User: The target is a Bet v I/Major latex protein domain-containing protein from Mesangiospermae.

Target sequence: MKGQLSHELEVNVPAGQAWELYGTIKLVKLVEKEYDTVEEIEVVEGDGGVGTILHIKFKPGTPGFAGYKEKFIEIDNEKRVRVTDVVEGGYLDVGFTLFRVIFEIIEKGSDSCIIKSTIEYELREEAAANASFVSIDTVAKIAEISKNYLLNNRD

Starting minibinder: SEEEKVEKLEKKLFEKVKDLSKEEKEEKLKTSDFREEAQRFLGKYIQVNLPGKKKDKLNTPENFFKLQEKFFDFVVNGGKKEEVKDFLLSQ

Modelled complex:
Amino acid sequence: MKGQLSHELEVNVPAGQAWELYGTIKLVKLVEKEYDTVEEIEVVEGDGGVGTILHIKFKPGTPGFAGYKEKFIEIDNEKRVRVTDVVEGGYLDVGFTLFRVIFEIIEKGSDSCIIKSTIEYELREEAAANASFVSIDTVAKIAEISKNYLLNNRD
Amino acid sequence: SEEEKVEKLEKKLFEKVKDLSKEEKEEKLKTSDFREEAQRFLGKYIQVNLPGKKKDKLNTPENFFKLQEKFFDFVVNGGKKEEVKDFLLSQ
């Protein structure tokens, strides 16, 4: 069983500024600081490029996964696309065989862009009902946090 | 096999807590690593070992994450690996 969800948020900042956040470790640091249910995001391996492994840890008592590891699979600076897969825990513990987040910064003009966040997922057939674990809310909240950061730190 | 993987997770999880006091178990559950291990065990145990009707009930996000917190309390309060199935069936 396969599925996909998307979210778009328009931000009145140049695409390059949004990409400097989304295409580097800066997004990780911002989420760790501003996302209220996140306790810590540890860089287990890598320097922010392809192959970087993060361990996302959520606060005790928060509904949801306690944590999981994800890996940067692709960073395309020309297309402004970043692809990240869960590689340990979380969704993989409840029947997912793929859980992939795709961030894309789409230029709309010299002073505006769209933050597009896509979740692609696959489930074992016997776990197809677990598609209900997938929610766009996390990446949508990351986009709102990022919008606020970008607007408050315009050049 | 999937059954053997779950059995190894169960053994590992419960060996870490079998000789701990309640206070020591509470302290372990403050660590992300142990919480993730317990959640991984719980998720896989439900998939592998529960009858389909109960498995379907517990495999919604709302029920699974509520169950996770109850499972932590079960472990803290002296729940043993031999009691896991009965605990889950009672939920």

Advisor: All structures and binding outcomes here are predicted by computer rather than measured in a laboratory.

User: The first step swaps a residue in the binder's fourth helix, N59K. What happens?

Advisor: It ranks far worse than the starting design, which remains the reference, meaning the best design so far. The binder's Asn59 rests against the target's Asn130. Lysine is longer and charged and may not fit there, but the variant cannot be placed reliably on the target, so that is a guess.

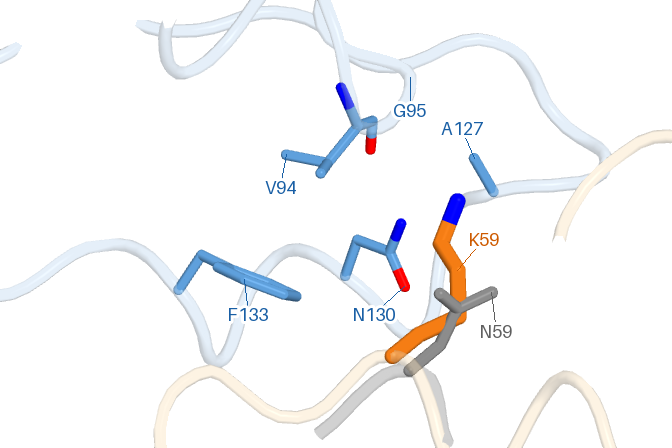
N59K laid onto the earlier pose near the target's Asn130 and Phe133, with the old side chain gray, the new one orange and target residues blue. Dashes in these pictures mark polar contacts in a single prediction; the text follows the consensus of the predictions, so the two can differ.

User: What about Q39N + N59T?

Advisor: The pair is predicted to be harmful. Gln39, in the binder's third helix, hydrogen bonds to the backbone of target Gly64 and Ala66 and lies against target Phe65. Asparagine, one carbon shorter, keeps only the Ala66 bond. Thr59 gains a hydrogen bond to target Asn130. Lost reach at position 39 is a plausible cause, though neither swap is tested alone.

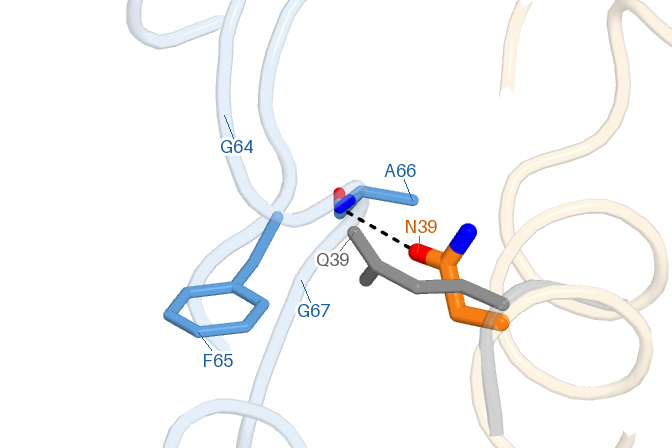
Q39N beside the target's Gly64, Phe65 and Ala66.

User: How does Q39L + Q68L fare?

Advisor: It ranks far worse, and no dependable pose emerges. Like Gln39, Gln68 in the binder's fifth helix hydrogen bonds to the backbone of target Gly64. Leucine's side chain cannot make such bonds, so the target loop probably loses its polar partners. How the damage divides between the swaps is unknown.

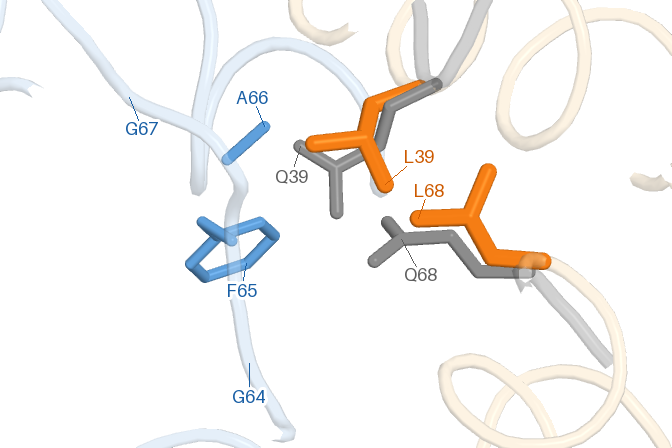
Q39L + Q68L laid onto the earlier pose, near the target's Gly64 and Ala66.

User: And F65Y, in the fifth helix?

Advisor: This swap is predicted to be harmless, with no real gain, so the reference stands. The binder's Phe65 touches the target's Gly64, Phe65 and Phe133, whereas tyrosine lies against Gly61 and Pro63 in the same target loop as Gly64. Binder Ser32 and Arg35 also slip off target Lys57 and Pro60, respectively. The new contacts seem to roughly balance the old.

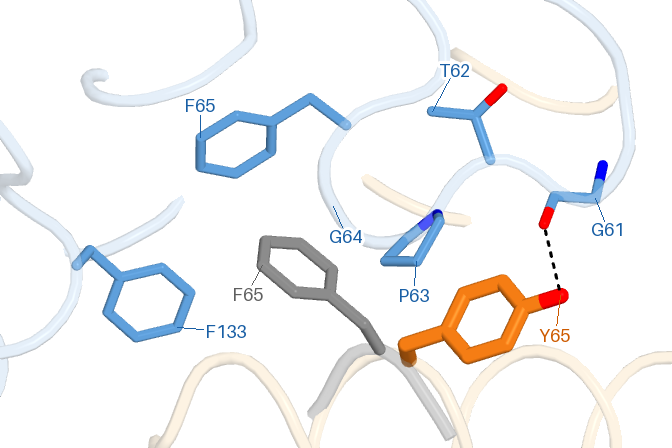
F65Y with the target's loop from Gly61 to Phe65, and Phe133.

User: What does S32D + N59T do?

Advisor: It ranks worse. Ser32, in the binder's third helix, sits against target Lys57. An acid might seem a good match for that lysine, but Asp32 ends up near target Glu39, where like charges should repel. Thr59 again bonds to target Asn130 and could share the blame.

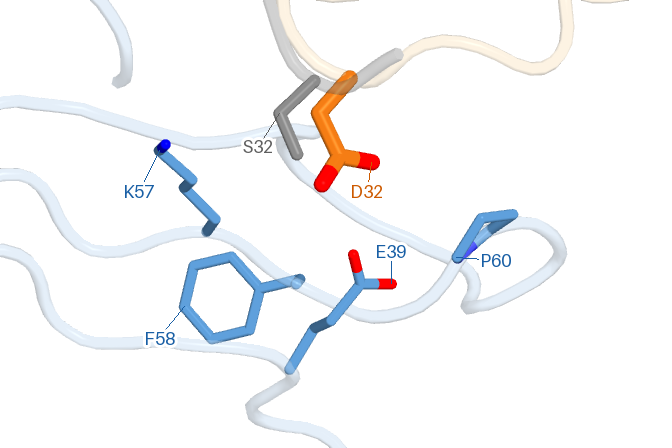
S32D near the target's Glu39 and Lys57.

User: How about K30N + E36R?

Advisor: Together they are predicted to be harmful. Position 30, in the binder's second helix, only grazes target Pro60 either way. Glu36, in the third, hydrogen bonds to target His55 and fits against His55, Ala66 and Gly67. Arginine keeps all of this except Ala66, while binder Ser32 leaves target Lys57 and binder Gln68 loses its bond to target Gly64. A longer, positive side chain near Lys57 is the likelier culprit, though it isn't isolated.

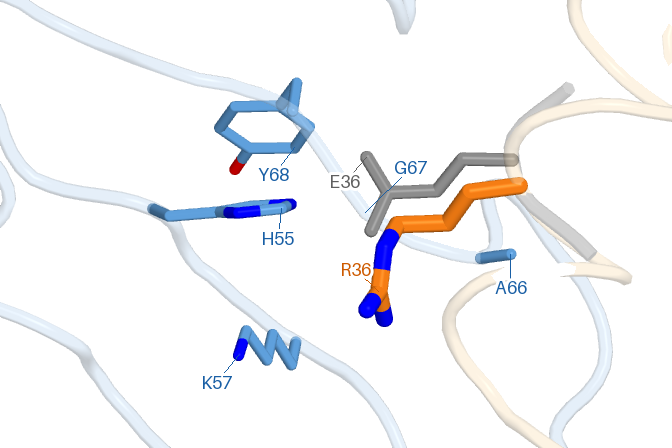
E36R among the target's His55, Lys57, Ala66 and Gly67.

User: What comes of K44R + P61Y?

Advisor: It ranks about level with the reference and is not kept. Lys44, in the binder's third helix, hardly reaches target Leu92 and Asp93, while arginine forms a salt bridge with Asp93. In the fifth helix, Tyr61 covers target Ser132 and Phe133 just as proline does. Binder Gln68 loses its bond to target Gly64, so gains and losses may cancel.

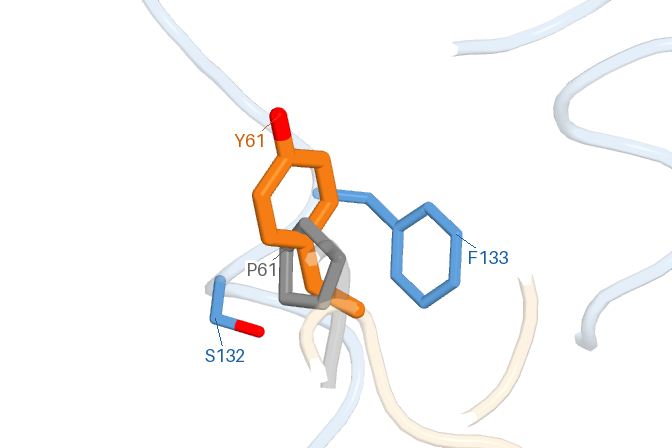
P61Y against the target's Ser132 and Phe133.

User: What about Q47L, in the third helix?

Advisor: That ranks far better and becomes the reference. The binder's Gln47 only brushes target Ala127 and Asn130, but leucine settles against Val94 and Ala127. Those side chains are nonpolar, so covering them with a hydrophobic residue likely explains the gain. Binder Lys55 also picks up a hydrogen bond to the backbone of target Glu126.

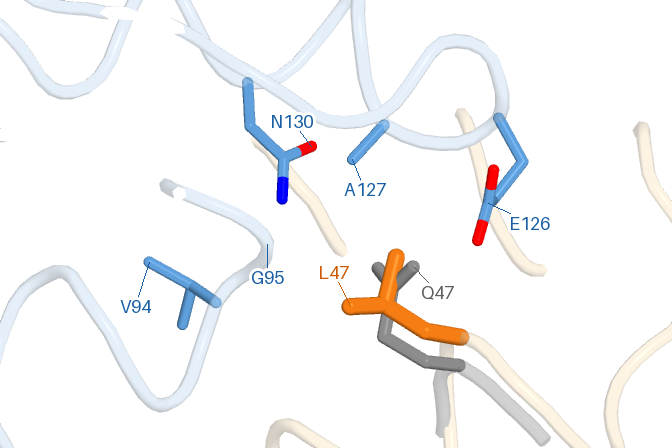
Q47L near the target's Val94, Ala127 and Asn130.

User: With Leu47 in place, how does K44R + F65L do?

Advisor: It is predicted to be helpful, and both swaps join the reference. Binder Arg44 lies against target Asp93, forming a salt bridge and a backbone-to-backbone hydrogen bond. Binder Leu65 trades the phenylalanine's contacts for target Gly61 and Pro63. Nearby, binder Pro61 and Glu62 now meet target Pro63, and Pro61 makes a backbone bond with target Gly64.

The binder gives up Ser32's contact with target Lys57, Pro61's with Ser132 and Lys55's bond to Glu126. A closer fit at Asp93 and along the loop may outweigh these losses, but neither swap can be credited alone.

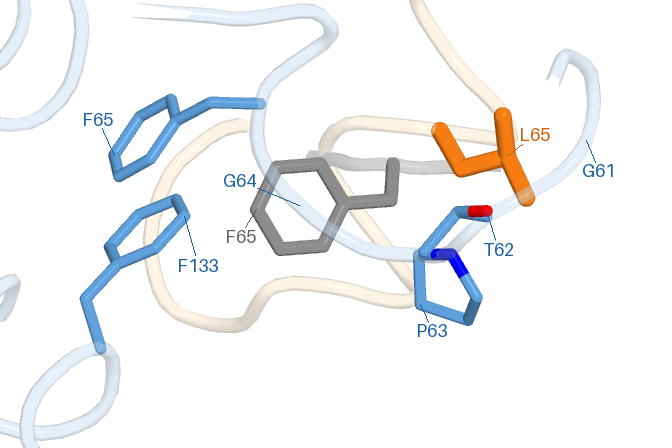
F65L beside the target's Gly61, Pro63 and Gly64.

User: And R40Y, in the third helix?

Advisor: It ranks far worse, with no trustworthy placement on the target. The binder's Arg40 forms salt bridges with both Glu88 and Asp93 of the target. Tyrosine has no positive charge to offer those acids, which probably removes an anchor.

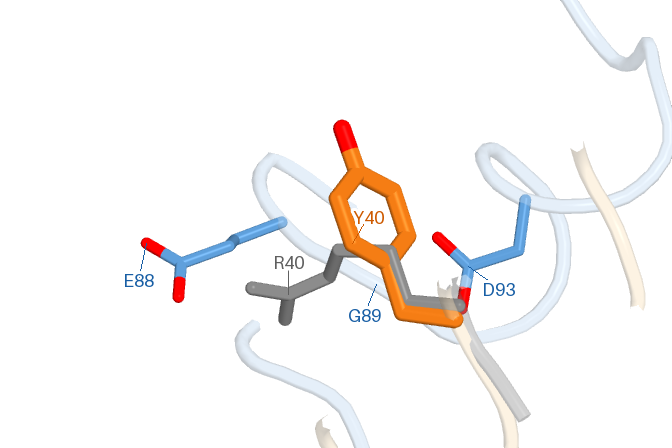
R40Y with the target's Glu88, Gly89 and Asp93.

User: What happens with L47W + N59L?

Advisor: The combination is predicted to be very harmful. Binder Trp47 keeps target Val94 and Ala127 and spreads onto Gly95, Arg124 and Glu126. Binder position 59 moves from target Ala129 to Val94 and Asn130. Other contacts appear, including a salt bridge from binder Asp33 to target Lys57, but binder Phe64 loses target Val94 and binder Glu62 loses target Pro63. The two new side chains may crowd Phe64 out; a wider footprint need not be a better fit.

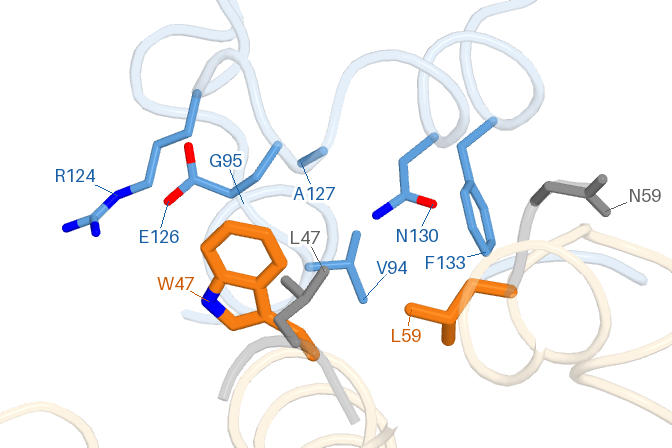
L47W + N59L around the target's Val94, Ala127 and Asn130.

User: How does N49F, in the third helix, turn out?

Advisor: It ranks better and is carried into the reference. Neither asparagine nor phenylalanine makes lasting contact with the target here, and binder Leu47 even loses touch with target Ala127. The contacts don't explain the gain. An effect on the binder's own fold is possible, but speculative.

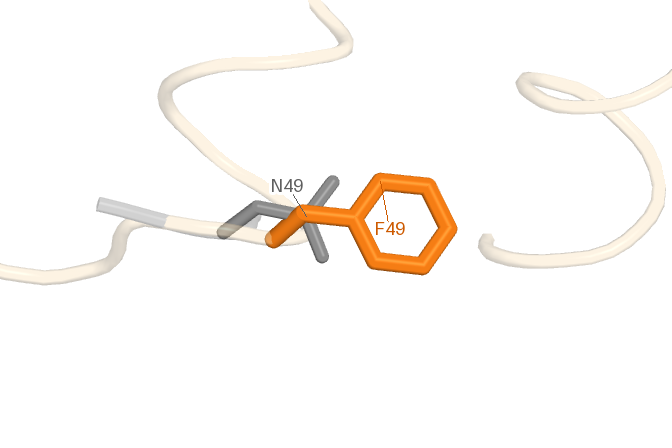
N49F, with no target residue close enough to be drawn.

User: What about R35Q, in the same helix?

Advisor: The prediction is that it is harmless, though no improvement, so arginine stays. Binder Arg35 hydrogen bonds to the backbone of target Phe58 and rests on Pro60 and Ala66. Glutamine drops the bond and only skims those two residues. These contacts apparently contribute little.

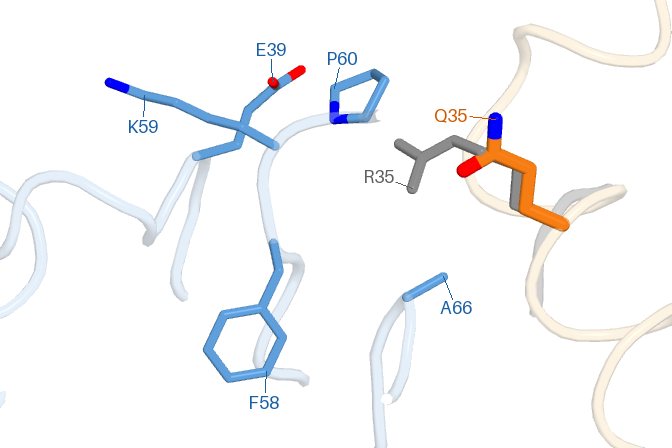
R35Q near the target's Phe58, Pro60 and Ala66.

User: And E36N, next door?

Advisor: It ranks worse. Binder Asn36 keeps the hydrogen bond to target His55 and adds one to the Gly67 backbone, but lacks glutamate's snug fit against His55, Ala66 and Gly67. Binder Gln39 loses its bond to target Gly64 and its packing against Ala66. New contacts from binder Leu47, Leu65 and Gln68 do not make up for it. Since arginine also keeps the His55 bond, glutamate's shape or charge seems to matter beyond that bond.

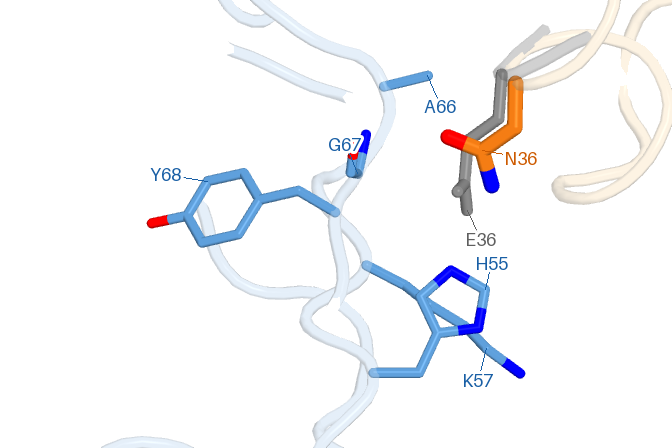
E36N beside the target's His55, Ala66 and Gly67.

User: What does L65Q do?

Advisor: This swap is predicted to be harmful. Binder Leu65 covers target Gly61 and Pro63, while glutamine touches only Pro63, although binder Gln68 regains its bond to target Gly64. Phenylalanine, tyrosine and leucine all offer a broad nonpolar surface, which probably suits this loop better than an amide does.

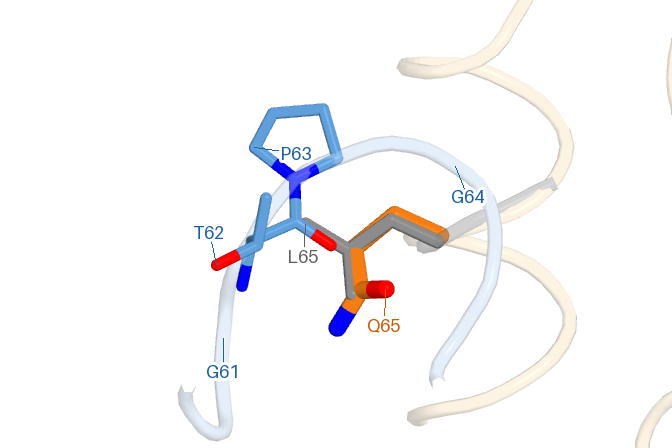
L65Q with the target's Gly61 and Pro63.

User: How does R35Q + R40M compare?

Advisor: It ranks worse than the reference. Binder Gln35 again only skims target Pro60 and Ala66. Binder Met40 still lies against target Asp93 but cannot form either salt bridge. Because R35Q alone is harmless on this same reference, R40M is the likely cause. As with tyrosine, the missing positive charge would account for it.

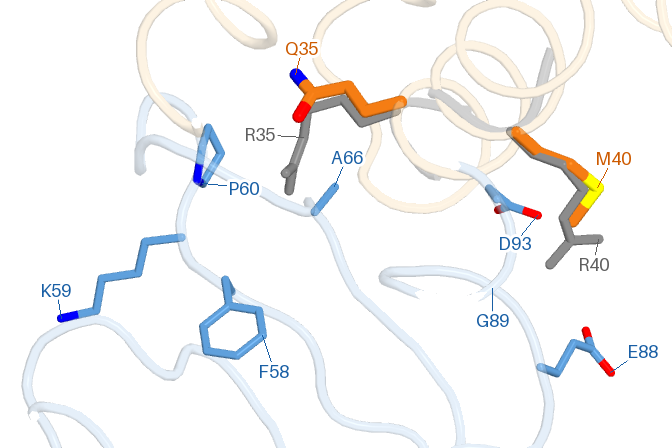
R35Q + R40M near the target's Phe58, Pro60, Glu88 and Asp93.

User: And S32E?

Advisor: It is predicted to be harmful, so the reference stays. Binder Ser32 by now hardly touches target Lys57 and Ala66. Glutamate presses against both, yet makes no salt bridge. Binder Gln39 loses its bond to target Gly64 as binder Gln68 gains one, an exchange also seen with E36N. Disturbing Gln39 may be the cost here, and the target's nearby Glu39 may disfavor either acid at position 32.

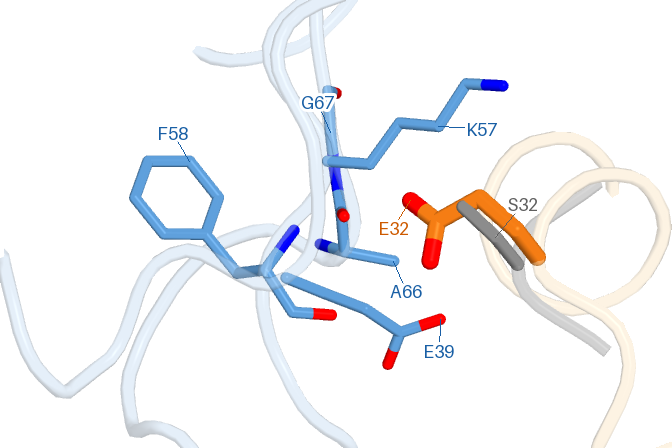
S32E among the target's Glu39, Lys57 and Ala66.

User: Which design is best overall?

Advisor: The one carrying K44R + Q47L + N49F + F65L. It ranks far better than the start, and its interface is predicted with confidence.

Final sequence: SEEEKVEKLEKKLFEKVKDLSKEEKEEKLKTSDFREEAQRFLGRYILVFLPGKKKDKLNTPENFLKLQEKFFDFVVNGGKKEEVKDFLLSQ

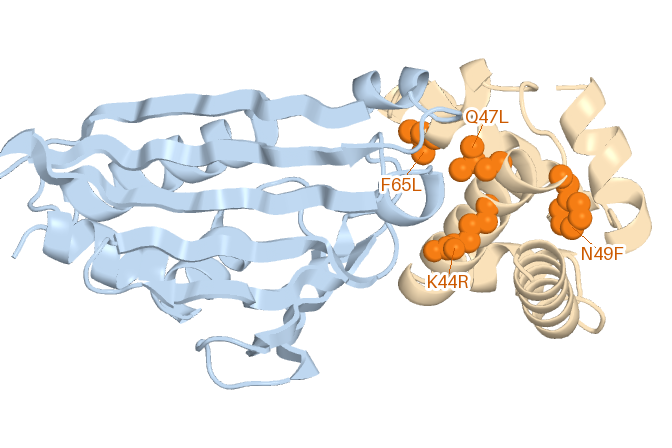
The whole final complex, with the target pale blue, the binder pale orange and the side chains that differ from the start as orange spheres.

User: What does this target want from a binder?

Advisor: The predictions favor an interface carried by the binder's third and fifth helices. On the third, they favor arginine at 40 for the target's Glu88 and Asp93, glutamate at 36 against His55, and glutamine at 39, long and polar enough to bond to the backbone of both Gly64 and Ala66. Leucine at 47, covering target Val94, gives the clearest gain. Arg44 adds a salt bridge to target Asp93, though it is never tested alone. Position 35 tolerates glutamine, and Phe49 helps for reasons the contacts don't show.

On the fifth helix, they favor largely nonpolar side chains: Pro61 against the target's Pro63 and Phe133, Leu65 against Gly61 and Pro63, and Phe64, which is never swapped, against Phe65, Val94 and Phe133.

The predictions argue against an uncharged residue at binder position 40, asparagine at 36, glutamine at 65, glutamate at 32 and lysine at 59. Evidence from paired swaps also cautions against aspartate at 32, arginine at 36, shortening Gln39, making both 39 and 68 nonpolar, and crowding target Val94 from positions 47 and 59.